# Antibody mutations against a Streptomyces ArsR family regulator

Our target was an ArsR family transcriptional regulator from Streptomyces.

Target sequence: MSARMEAATPAVRRAVRALFTEQPYRHLGTGEVLAYCQAHGATSCRLLVRQVLEALAASGLLERLGPDNGRVYRLIRAEDGR

Starting antibody Fv, numbered sequentially along its heavy (HC) and light (LC) chains: VH: QVQLKESGPGLVAPSQSLSITCTVSGFSLTSYDVNWVRQPPGKGLEWLGMIWPSGLTFYNSALKSRLSISKDNSKSQVFLKMNSLHTDDTARYYCAREYRIPLDYWGQGTTLTVSS VL: DIQMTQSPASLSASVGETVTITCRASGNIYKSLAWYQQKQGKSPQLLVYYADKLEDGVPSRFSGSGSGTQYSLKINSLQPEDFGSYYCQHSLLSPWTFGGGTKLEIK

The two are predicted to dock like this:
Amino acid sequence: MSARMEAATPAVRRAVRALFTEQPYRHLGTGEVLAYCQAHGATSCRLLVRQVLEALAASGLLERLGPDNGRVYRLIRAEDGR
Amino acid sequence: QVQLKESGPGLVAPSQSLSITCTVSGFSLTSYDVNWVRQPPGKGLEWLGMIWPSGLTFYNSALKSRLSISKDNSKSQVFLKMNSLHTDDTARYYCAREYRIPLDYWGQGTTLTVSS
Amino acid sequence: DIQMTQSPASLSASVGETVTITCRASGNIYKSLAWYQQKQGKSPQLLVYYADKLEDGVPSRFSGSGSGTQYSLKINSLQPEDFGSYYCQHSLLSPWTFGGGTKLEIK
Repeated sequence: MSARMEAATPAVRRAVRALFTEQPYRHLGTGEVLAYCQAHGATSCRLLVRQVLEALAASGLLERLGPDNGRVYRLIRAEDGR
Repeated sequence: QVQLKESGPGLVAPSQSLSITCTVSGFSLTSYDVNWVRQPPGKGLEWLGMIWPSGLTFYNSALKSRLSISKDNSKSQVFLKMNSLHTDDTARYYCAREYRIPLDYWGQGTTLTVSS
Repeated sequence: DIQMTQSPASLSASVGETVTITCRASGNIYKSLAWYQQKQGKSPQLLVYYADKLEDGVPSRFSGSGSGTQYSLKINSLQPEDFGSYYCQHSLLSPWTFGGGTKLEIK
């Protein structure tokens, strides 16, 4: 990960968390998250968005579903029994 | 009371542009998604696109080049615009809200006829 | 894009019968599926969401089921007011497409 990507990571993480606060019931793919991040000036880098999504899934905030080429993420909510 | 109501021109000529307004009440456009759906006479439902609380839009792939969705949160209005109209765009156009429960409230729809 | 294949396209049944309508998705939609009823001349109305959750005010003779790529709407003890058109819709990834619809006719 380049120094430019690391410097942008906190802003991207904030944007992704805000998105899942807005859309807490949706399954979102990397493309949809990227579109949100682009619209909010956080990044246009798909790789960084994917890395942030994977990190948030690893930390237990998001559930990661599907194969490598069709991955979706959703917010883990207590009422879902997960 | 949650309500959505579509209003549009009714009749337009081919190659012209369509503008339909969805006026909502009983909920905030800063909290709910709004979807656009159309139904040609005697045919099924076709999803056109949607706008999120943040203003981000998504469109039916086949129609994306001709569609634009926007909103005015303070007026409780969502706008559907479609360019380069064809006769096969003749349909009833609906707006419907979504958040937790998909498309739980629909407007009554407004009919667009595209005819010379 | 995820494609929805709904079957049958039309169905005739008698009052009191049980009918089942199916939708198949081209990929896993993780129960992100809704069913709508549309009576002649009216707007669609939500019946079932998240594959198997009944919307408030919908009669209990309606039920949804399924997971993965296969989903069904079942109507027990068919009533005269149940005829009309039925549509499934997925809400996983944009575009959020509808099935082709099922026209349910009495007799």

Every structure and every effect on binding that follows was computed, and none was measured.

## HC p.Pro53Ala and HC p.Arg100Phe

What this first mutant did to predicted binding was reduce it sharply, leaving the starting design as the incumbent. HC Pro53, in CDR-H2, had rested against target Glu22, and HC Arg100, in CDR-H3, against target Tyr25. No reliable complex emerged, so I could not tell which mutation did the damage.

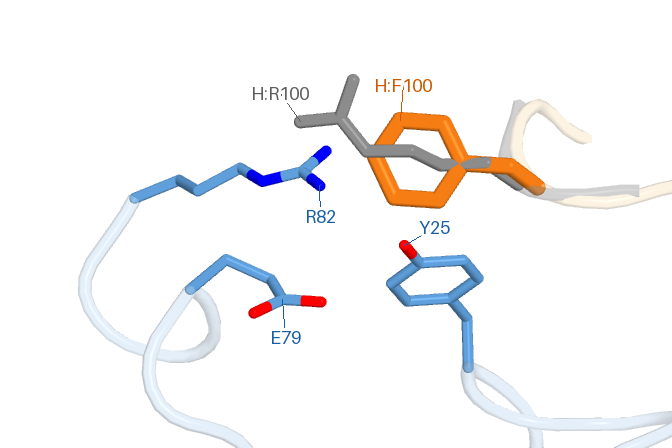
HC p.Arg100Phe near target Tyr25, Glu79 and Arg82, with the old side chain gray, the new one orange and the target's residues blue. In every panel, a dashed line is a polar contact in that particular model; the text follows the consensus of the predictions, so the two can differ.

## HC p.Pro53Leu and HC p.Ser54Pro

My expectation from the prediction was much weaker binding, again with no trustworthy structure. HC Ser54 had hydrogen-bonded to target Glu22 through both backbone and side chain. Proline has neither an amide hydrogen nor a hydroxyl, a plausible cost, though the leucine next door may also have hurt.

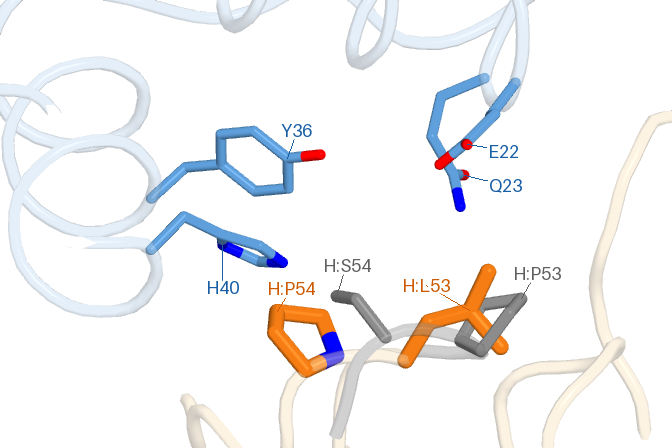
HC p.Pro53Leu and HC p.Ser54Pro near target Glu22, Gln23, Tyr36 and His40.

## HC p.Leu56Val

Here predicted affinity went up, and the mutant became the incumbent. Like leucine, this CDR-H2 valine lay against Ala35 and Tyr36 on a target helix. The gains came around it: HC Trp52 and HC Ser54 reached target Tyr36, and HC Phe58 reached target Ala35. I inferred that the shorter side chain let the whole loop settle closer.

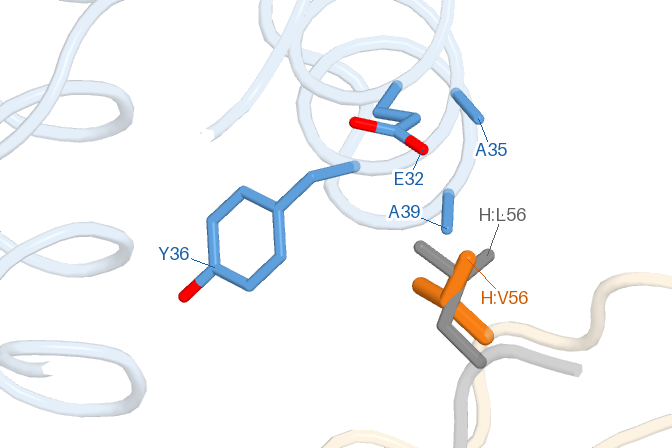
HC p.Leu56Val near target Glu32, Ala35, Tyr36 and Ala39.

## HC p.Asp33Gln and HC p.Phe58His

Relative to the incumbent, this pair greatly reduced predicted binding. HC Asp33, in CDR-H1, had made a salt bridge with target Arg26 and a hydrogen bond to target Gln23, while HC Phe58 had covered target Glu32 and Ala35. Removing the charge or making the ring polar could each have been costly, but there was no dependable pose to inspect.

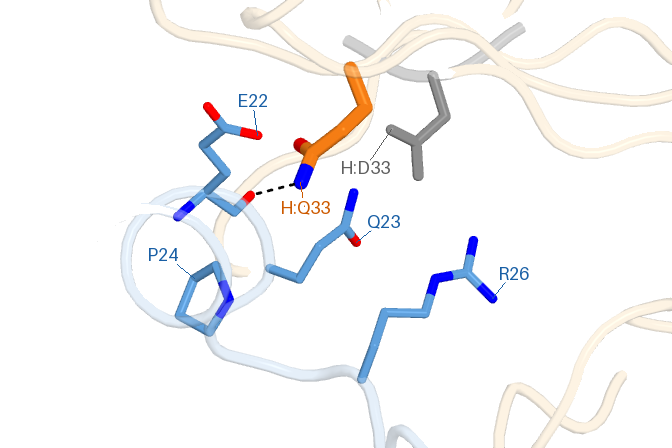
HC p.Asp33Gln near target Glu22, Gln23, Pro24 and Arg26.

## HC p.Val56Leu and LC p.Leu92Phe

I read this prediction as far weaker binding. Restoring HC Leu56 undid the neighboring contacts that had come with valine. LC Phe92, in CDR-L3, touched target His27 and Val72 just as leucine had, so any penalty from its bulk was not evident in the contacts.

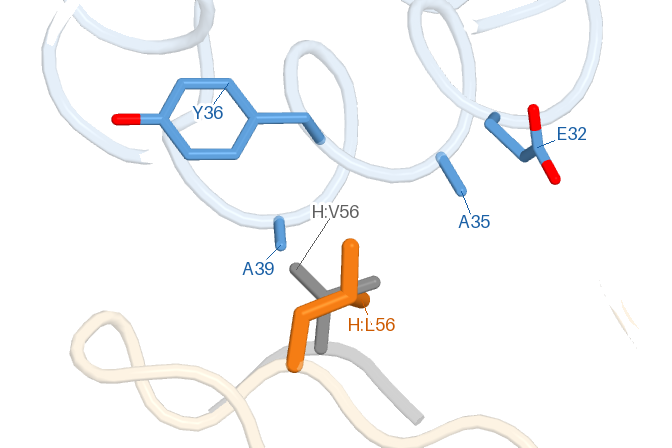
HC p.Val56Leu near target Glu32, Ala35, Tyr36 and Ala39.

## HC p.Val56Ile

Computed affinity went down. Isoleucine kept target Tyr36 but lost Ala35, and the neighbors' extra helix contacts disappeared too. New CDR-H3 contacts with target Tyr25 and Arg82 did not compensate. Since isoleucine shares valine's branching and leucine's size, size seemed to be what mattered.

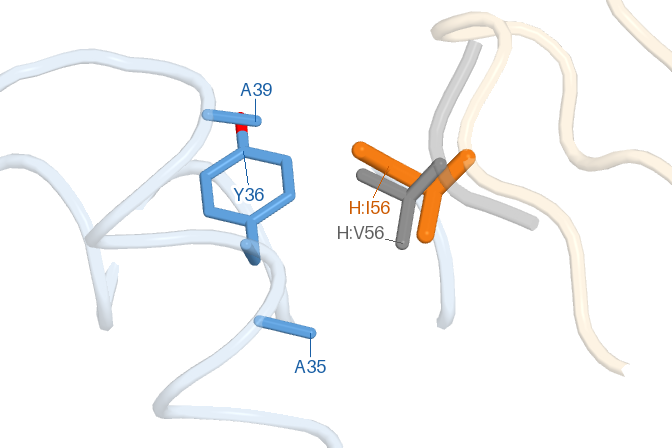
HC p.Val56Ile near target Ala35, Tyr36 and Ala39.

## HC p.Tyr99Leu and LC p.Ser32Leu

What these mutations did to modelled binding was improve it, giving us a new incumbent. HC Leu99 kept target Tyr25 but gave up Pro24. In CDR-L1, LC Leu32 traded serine's hydrogen bond to target His27 for nonpolar contact with it.

Nearby, LC Trp96 shifted from target Arg26 to Glu32, LC Leu92 left target His27, and LC Tyr30 lost its hydrogen bond to the target's Gly66 backbone. Those losses did not explain a gain, and I could credit neither mutation alone.

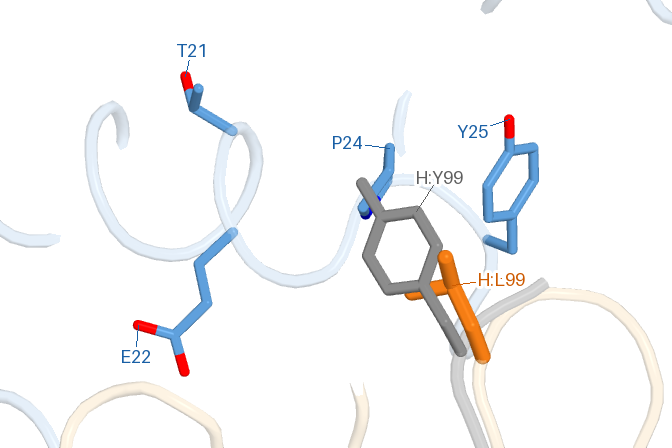
HC p.Tyr99Leu near target Thr21, Glu22, Pro24 and Tyr25.

## LC p.Trp96Tyr

My expectation here was weaker binding, so the incumbent stayed. This CDR-L3 tyrosine left target Glu32 to lie against target Arg26 and hydrogen-bond to it. LC Tyr30 and LC Ser94 also gained hydrogen bonds. Perhaps the larger tryptophan filled the space better; the extra polar contacts, at least, were not enough.

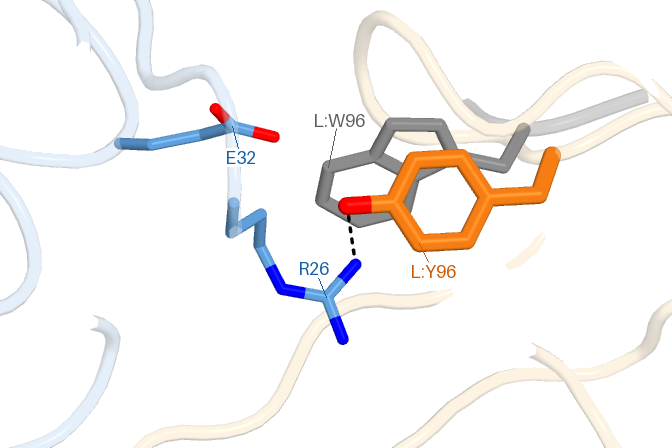
LC p.Trp96Tyr near target Arg26 and Glu32.

## HC p.Leu99Phe and HC p.Arg100Lys

Predicted affinity rose, and both mutations were carried forward in a new incumbent. HC Phe99 recovered target Pro24 while holding Tyr25, and HC Lys100 leaned on that tyrosine as arginine had. LC Tyr30 regained its bond to target Gly66, and LC Leu92 returned to target His27. Aromatic rings pair well with proline, which may have helped, but the lysine's share remained unknown.

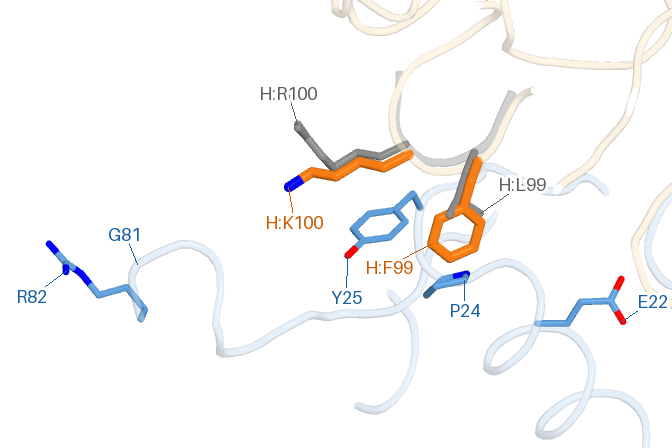
HC p.Leu99Phe and HC p.Arg100Lys near target Glu22, Pro24, Tyr25, Gly81 and Arg82.

## HC p.Phe99Asp

What aspartate did to predicted binding was reduce it, and we kept the incumbent. Where phenylalanine had covered target Pro24 and Tyr25, aspartate made no lasting contact. A short, charged side chain apparently had little to offer those two rings.

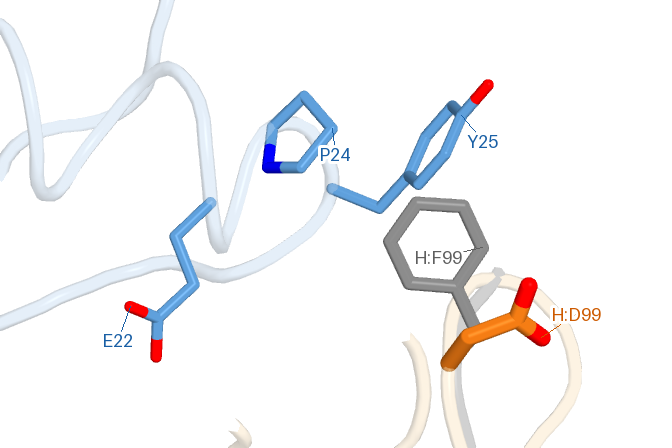
HC p.Phe99Asp near target Glu22, Pro24 and Tyr25.

## HC p.Ile101Thr

I took this mutant to bind much more weakly, going by the prediction. HC Ile101 had made no consistent target contact, and threonine only grazed target Tyr25 and Arg26. Although LC Trp96 picked up target Arg26, HC Phe99 lost both its partners. I inferred that the isoleucine had helped hold CDR-H3 in shape.

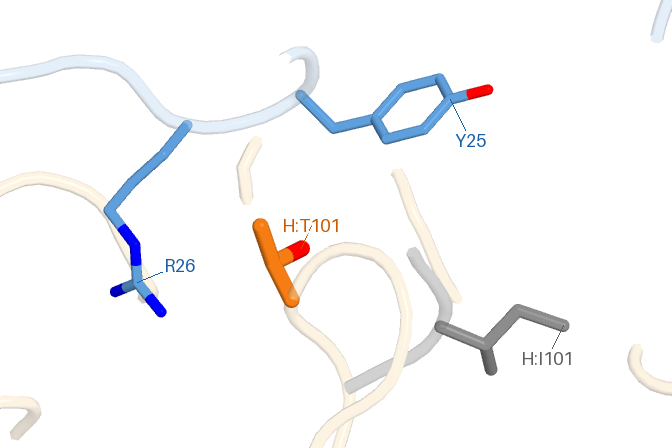
HC p.Ile101Thr near target Tyr25 and Arg26, with the old binder laid onto the new pose.

## LC p.Pro95Gln and LC p.Trp96Tyr

Computed affinity came out essentially flat, and the incumbent remained. Neither residue at LC 95 engaged the target steadily, while LC Tyr96 again exchanged target Glu32 for a hydrogen bond to Arg26. LC Leu93 moved from target Val72 to His27, Leu28 and Glu32, and HC Ser54 lost its side-chain bond to target Glu22.

Removing the proline may have let CDR-L3 accommodate the tyrosine, though the incumbent had also changed since its earlier test.

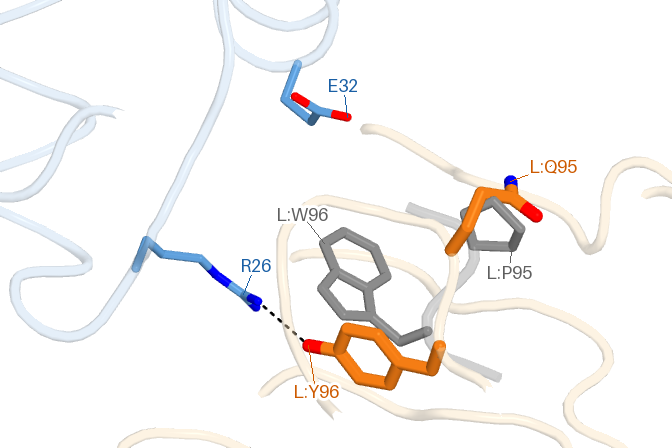
LC p.Pro95Gln and LC p.Trp96Tyr near target Arg26 and Glu32.

## HC p.Met50Gln and LC p.Trp96Asp

Against the incumbent, this pair cut predicted binding severely. In CDR-H2, HC Gln50 hydrogen-bonded to target Arg26, where methionine had packed against it. LC Asp96 merely brushed that arginine, forming no salt bridge, and HC Ser54 and HC Val56 each lost a helix contact. Polar groups seemed a poor exchange for nonpolar bulk here.

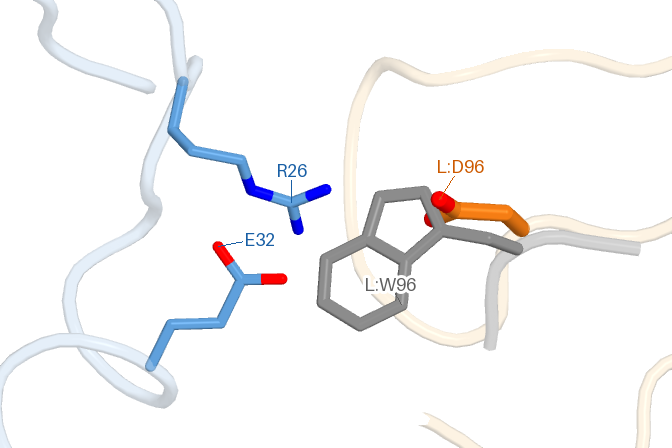
LC p.Trp96Asp near target Arg26 and Glu32.

## HC p.Met50Tyr and HC p.Phe99Lys

My expectation from the calculation was far weaker binding. HC Tyr50 kept contact with target Arg26 and added hydrogen bonds to it and to Glu32, while HC Lys99 held target Tyr25 but lost Pro24. Crowding by the tyrosine or the loss of the phenylalanine ring could have been responsible; the contacts did not settle it.

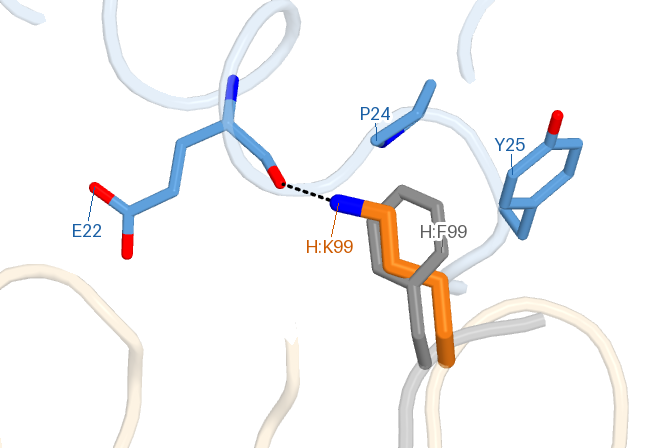
HC p.Phe99Lys near target Glu22, Pro24 and Tyr25.

## HC p.Asp33Tyr and LC p.Ser94Ala

Predicted affinity fell steeply. HC Tyr33 still hydrogen-bonded to target Gln23, but the salt bridge to Arg26 gave way to simple packing. HC Met50 and HC Trp52 lost that arginine, and HC Pro53 lost target Glu22. LC Ala94 hardly reached target Glu32, to which serine had made a backbone hydrogen bond. I suspected the disrupted arginine site, without being able to separate the mutations.

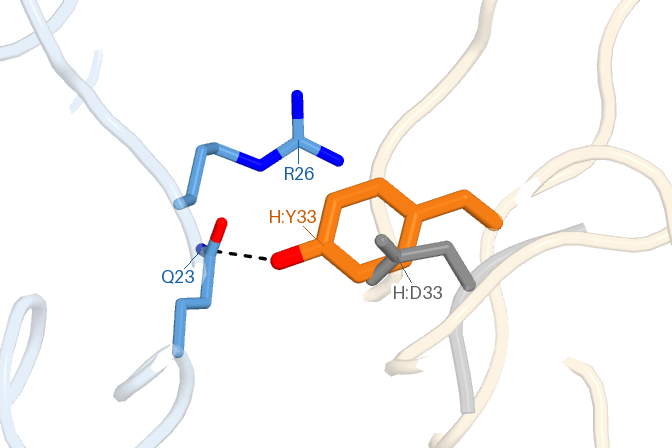
HC p.Asp33Tyr near target Gln23 and Arg26.

## HC p.Val56Leu and HC p.Phe99Asp

What this combination did to modelled binding was lower it greatly. With leucine back, HC Ser54 lost target Tyr36 and HC Phe58 lost target Ala35, while HC Asp99 only skimmed target Tyr25. Each residue had already fared worse in a single comparison, and their costs appeared to accumulate.

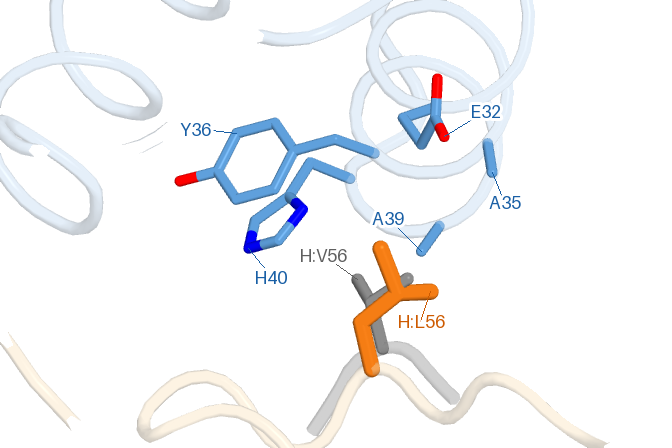
HC p.Val56Leu near target Glu32, Ala35, Tyr36, Ala39 and His40.

## HC p.Met50Trp and HC p.Pro53Asn

I read this prediction as much weaker binding too. HC Trp50 still lay against target Arg26, and HC Asn53 swapped contact with target Glu22 for a hydrogen bond to Gln23. HC Ser54, however, lost both bonds to target Glu22 and its contact with Tyr36. Losing proline's rigidity, or adding tryptophan's bulk, may have displaced the loop.

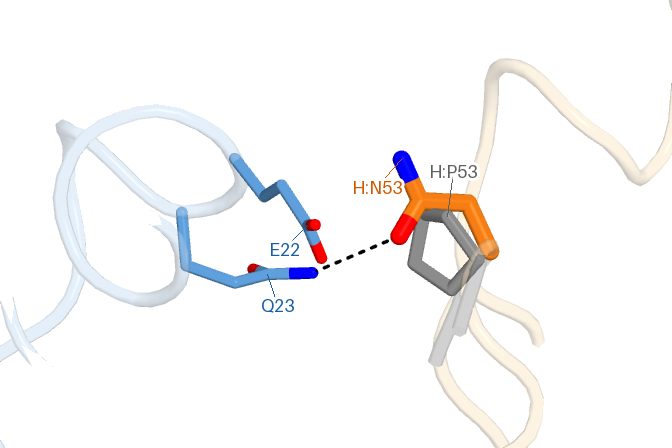
HC p.Pro53Asn near target Glu22 and Gln23.

## HC p.Pro53Glu and LC p.Trp96Phe

Computed affinity dropped sharply, and no credible pose emerged. Glutamate would have put a negative charge where proline had touched target Glu22, and phenylalanine shrank the ring that had met target Glu32. Repulsion was conceivable, but mutants with uncharged replacements for that proline had also done badly, suggesting a role for loop shape.

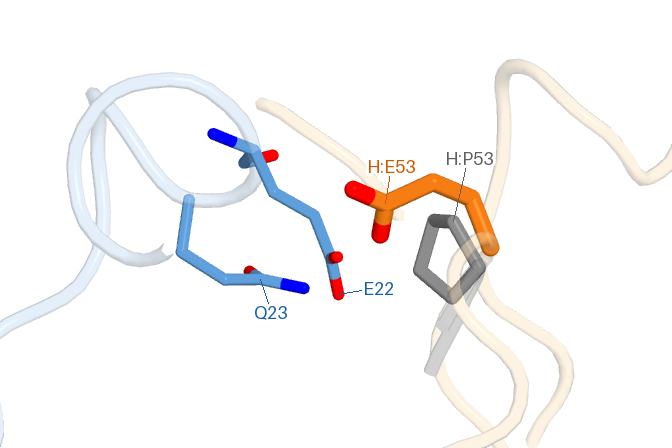
HC p.Pro53Glu near target Glu22 and Gln23, with the mutant laid onto the earlier design's pose.

## What this target wanted

The best design overall was the incumbent from the ninth mutant. Relative to the start, it carried HC p.Leu56Val, HC p.Tyr99Phe, HC p.Arg100Lys and LC p.Ser32Leu. It was predicted to bind far better, with a confidently modelled interface.

Final sequence: VH: QVQLKESGPGLVAPSQSLSITCTVSGFSLTSYDVNWVRQPPGKGLEWLGMIWPSGVTFYNSALKSRLSISKDNSKSQVFLKMNSLHTDDTARYYCAREFKIPLDYWGQGTTLTVSS VL: DIQMTQSPASLSASVGETVTITCRASGNIYKLLAWYQQKQGKSPQLLVYYADKLEDGVPSRFSGSGSGTQYSLKINSLQPEDFGSYYCQHSLLSPWTFGGGTKLEIK

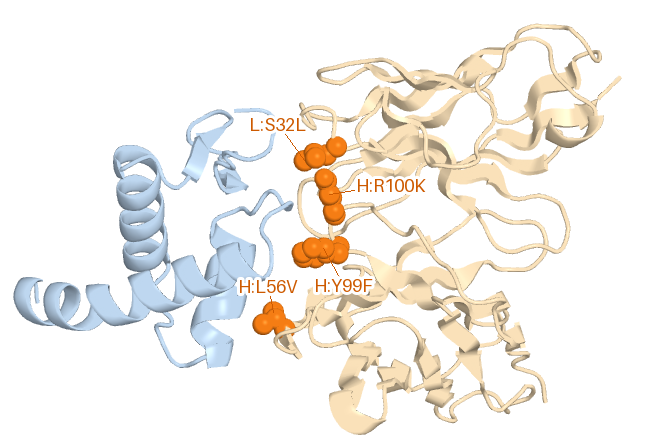
The whole final complex, with the target pale blue, the binder pale orange and the side chains that differ from the start as orange spheres.

The predictions favored enclosing target Arg26 with both charge and nonpolar bulk: salt bridges from HC Asp33 and HC Glu98, and packing from HC Met50 and HC Trp52. They favored HC Pro53 and HC Ser54 against target Glu22, and a compact valine at HC 56 beside HC Phe58 on the target's Ala35 and Tyr36 helix. Target Pro24 and Tyr25 were best served by an aromatic HC Phe99, alongside HC Lys100 and apparently supported by HC Ile101.

On the light chain, the favored design set LC Leu32, Leu92 and Leu93 against the target's His27 and Val72 patch. LC Tyr30 met target Leu65 and Gly66, and LC Ser94 and Trp96 met target Glu32.

The predictions argued against leucine or isoleucine at HC 56, aspartate at HC 99 and threonine at HC 101. Changes at HC 33, 50 and 53 always fared badly, though they were only tested in pairs. Above all, a new hydrogen bond was no guarantee of better predicted binding, particularly when close packing was given up for it.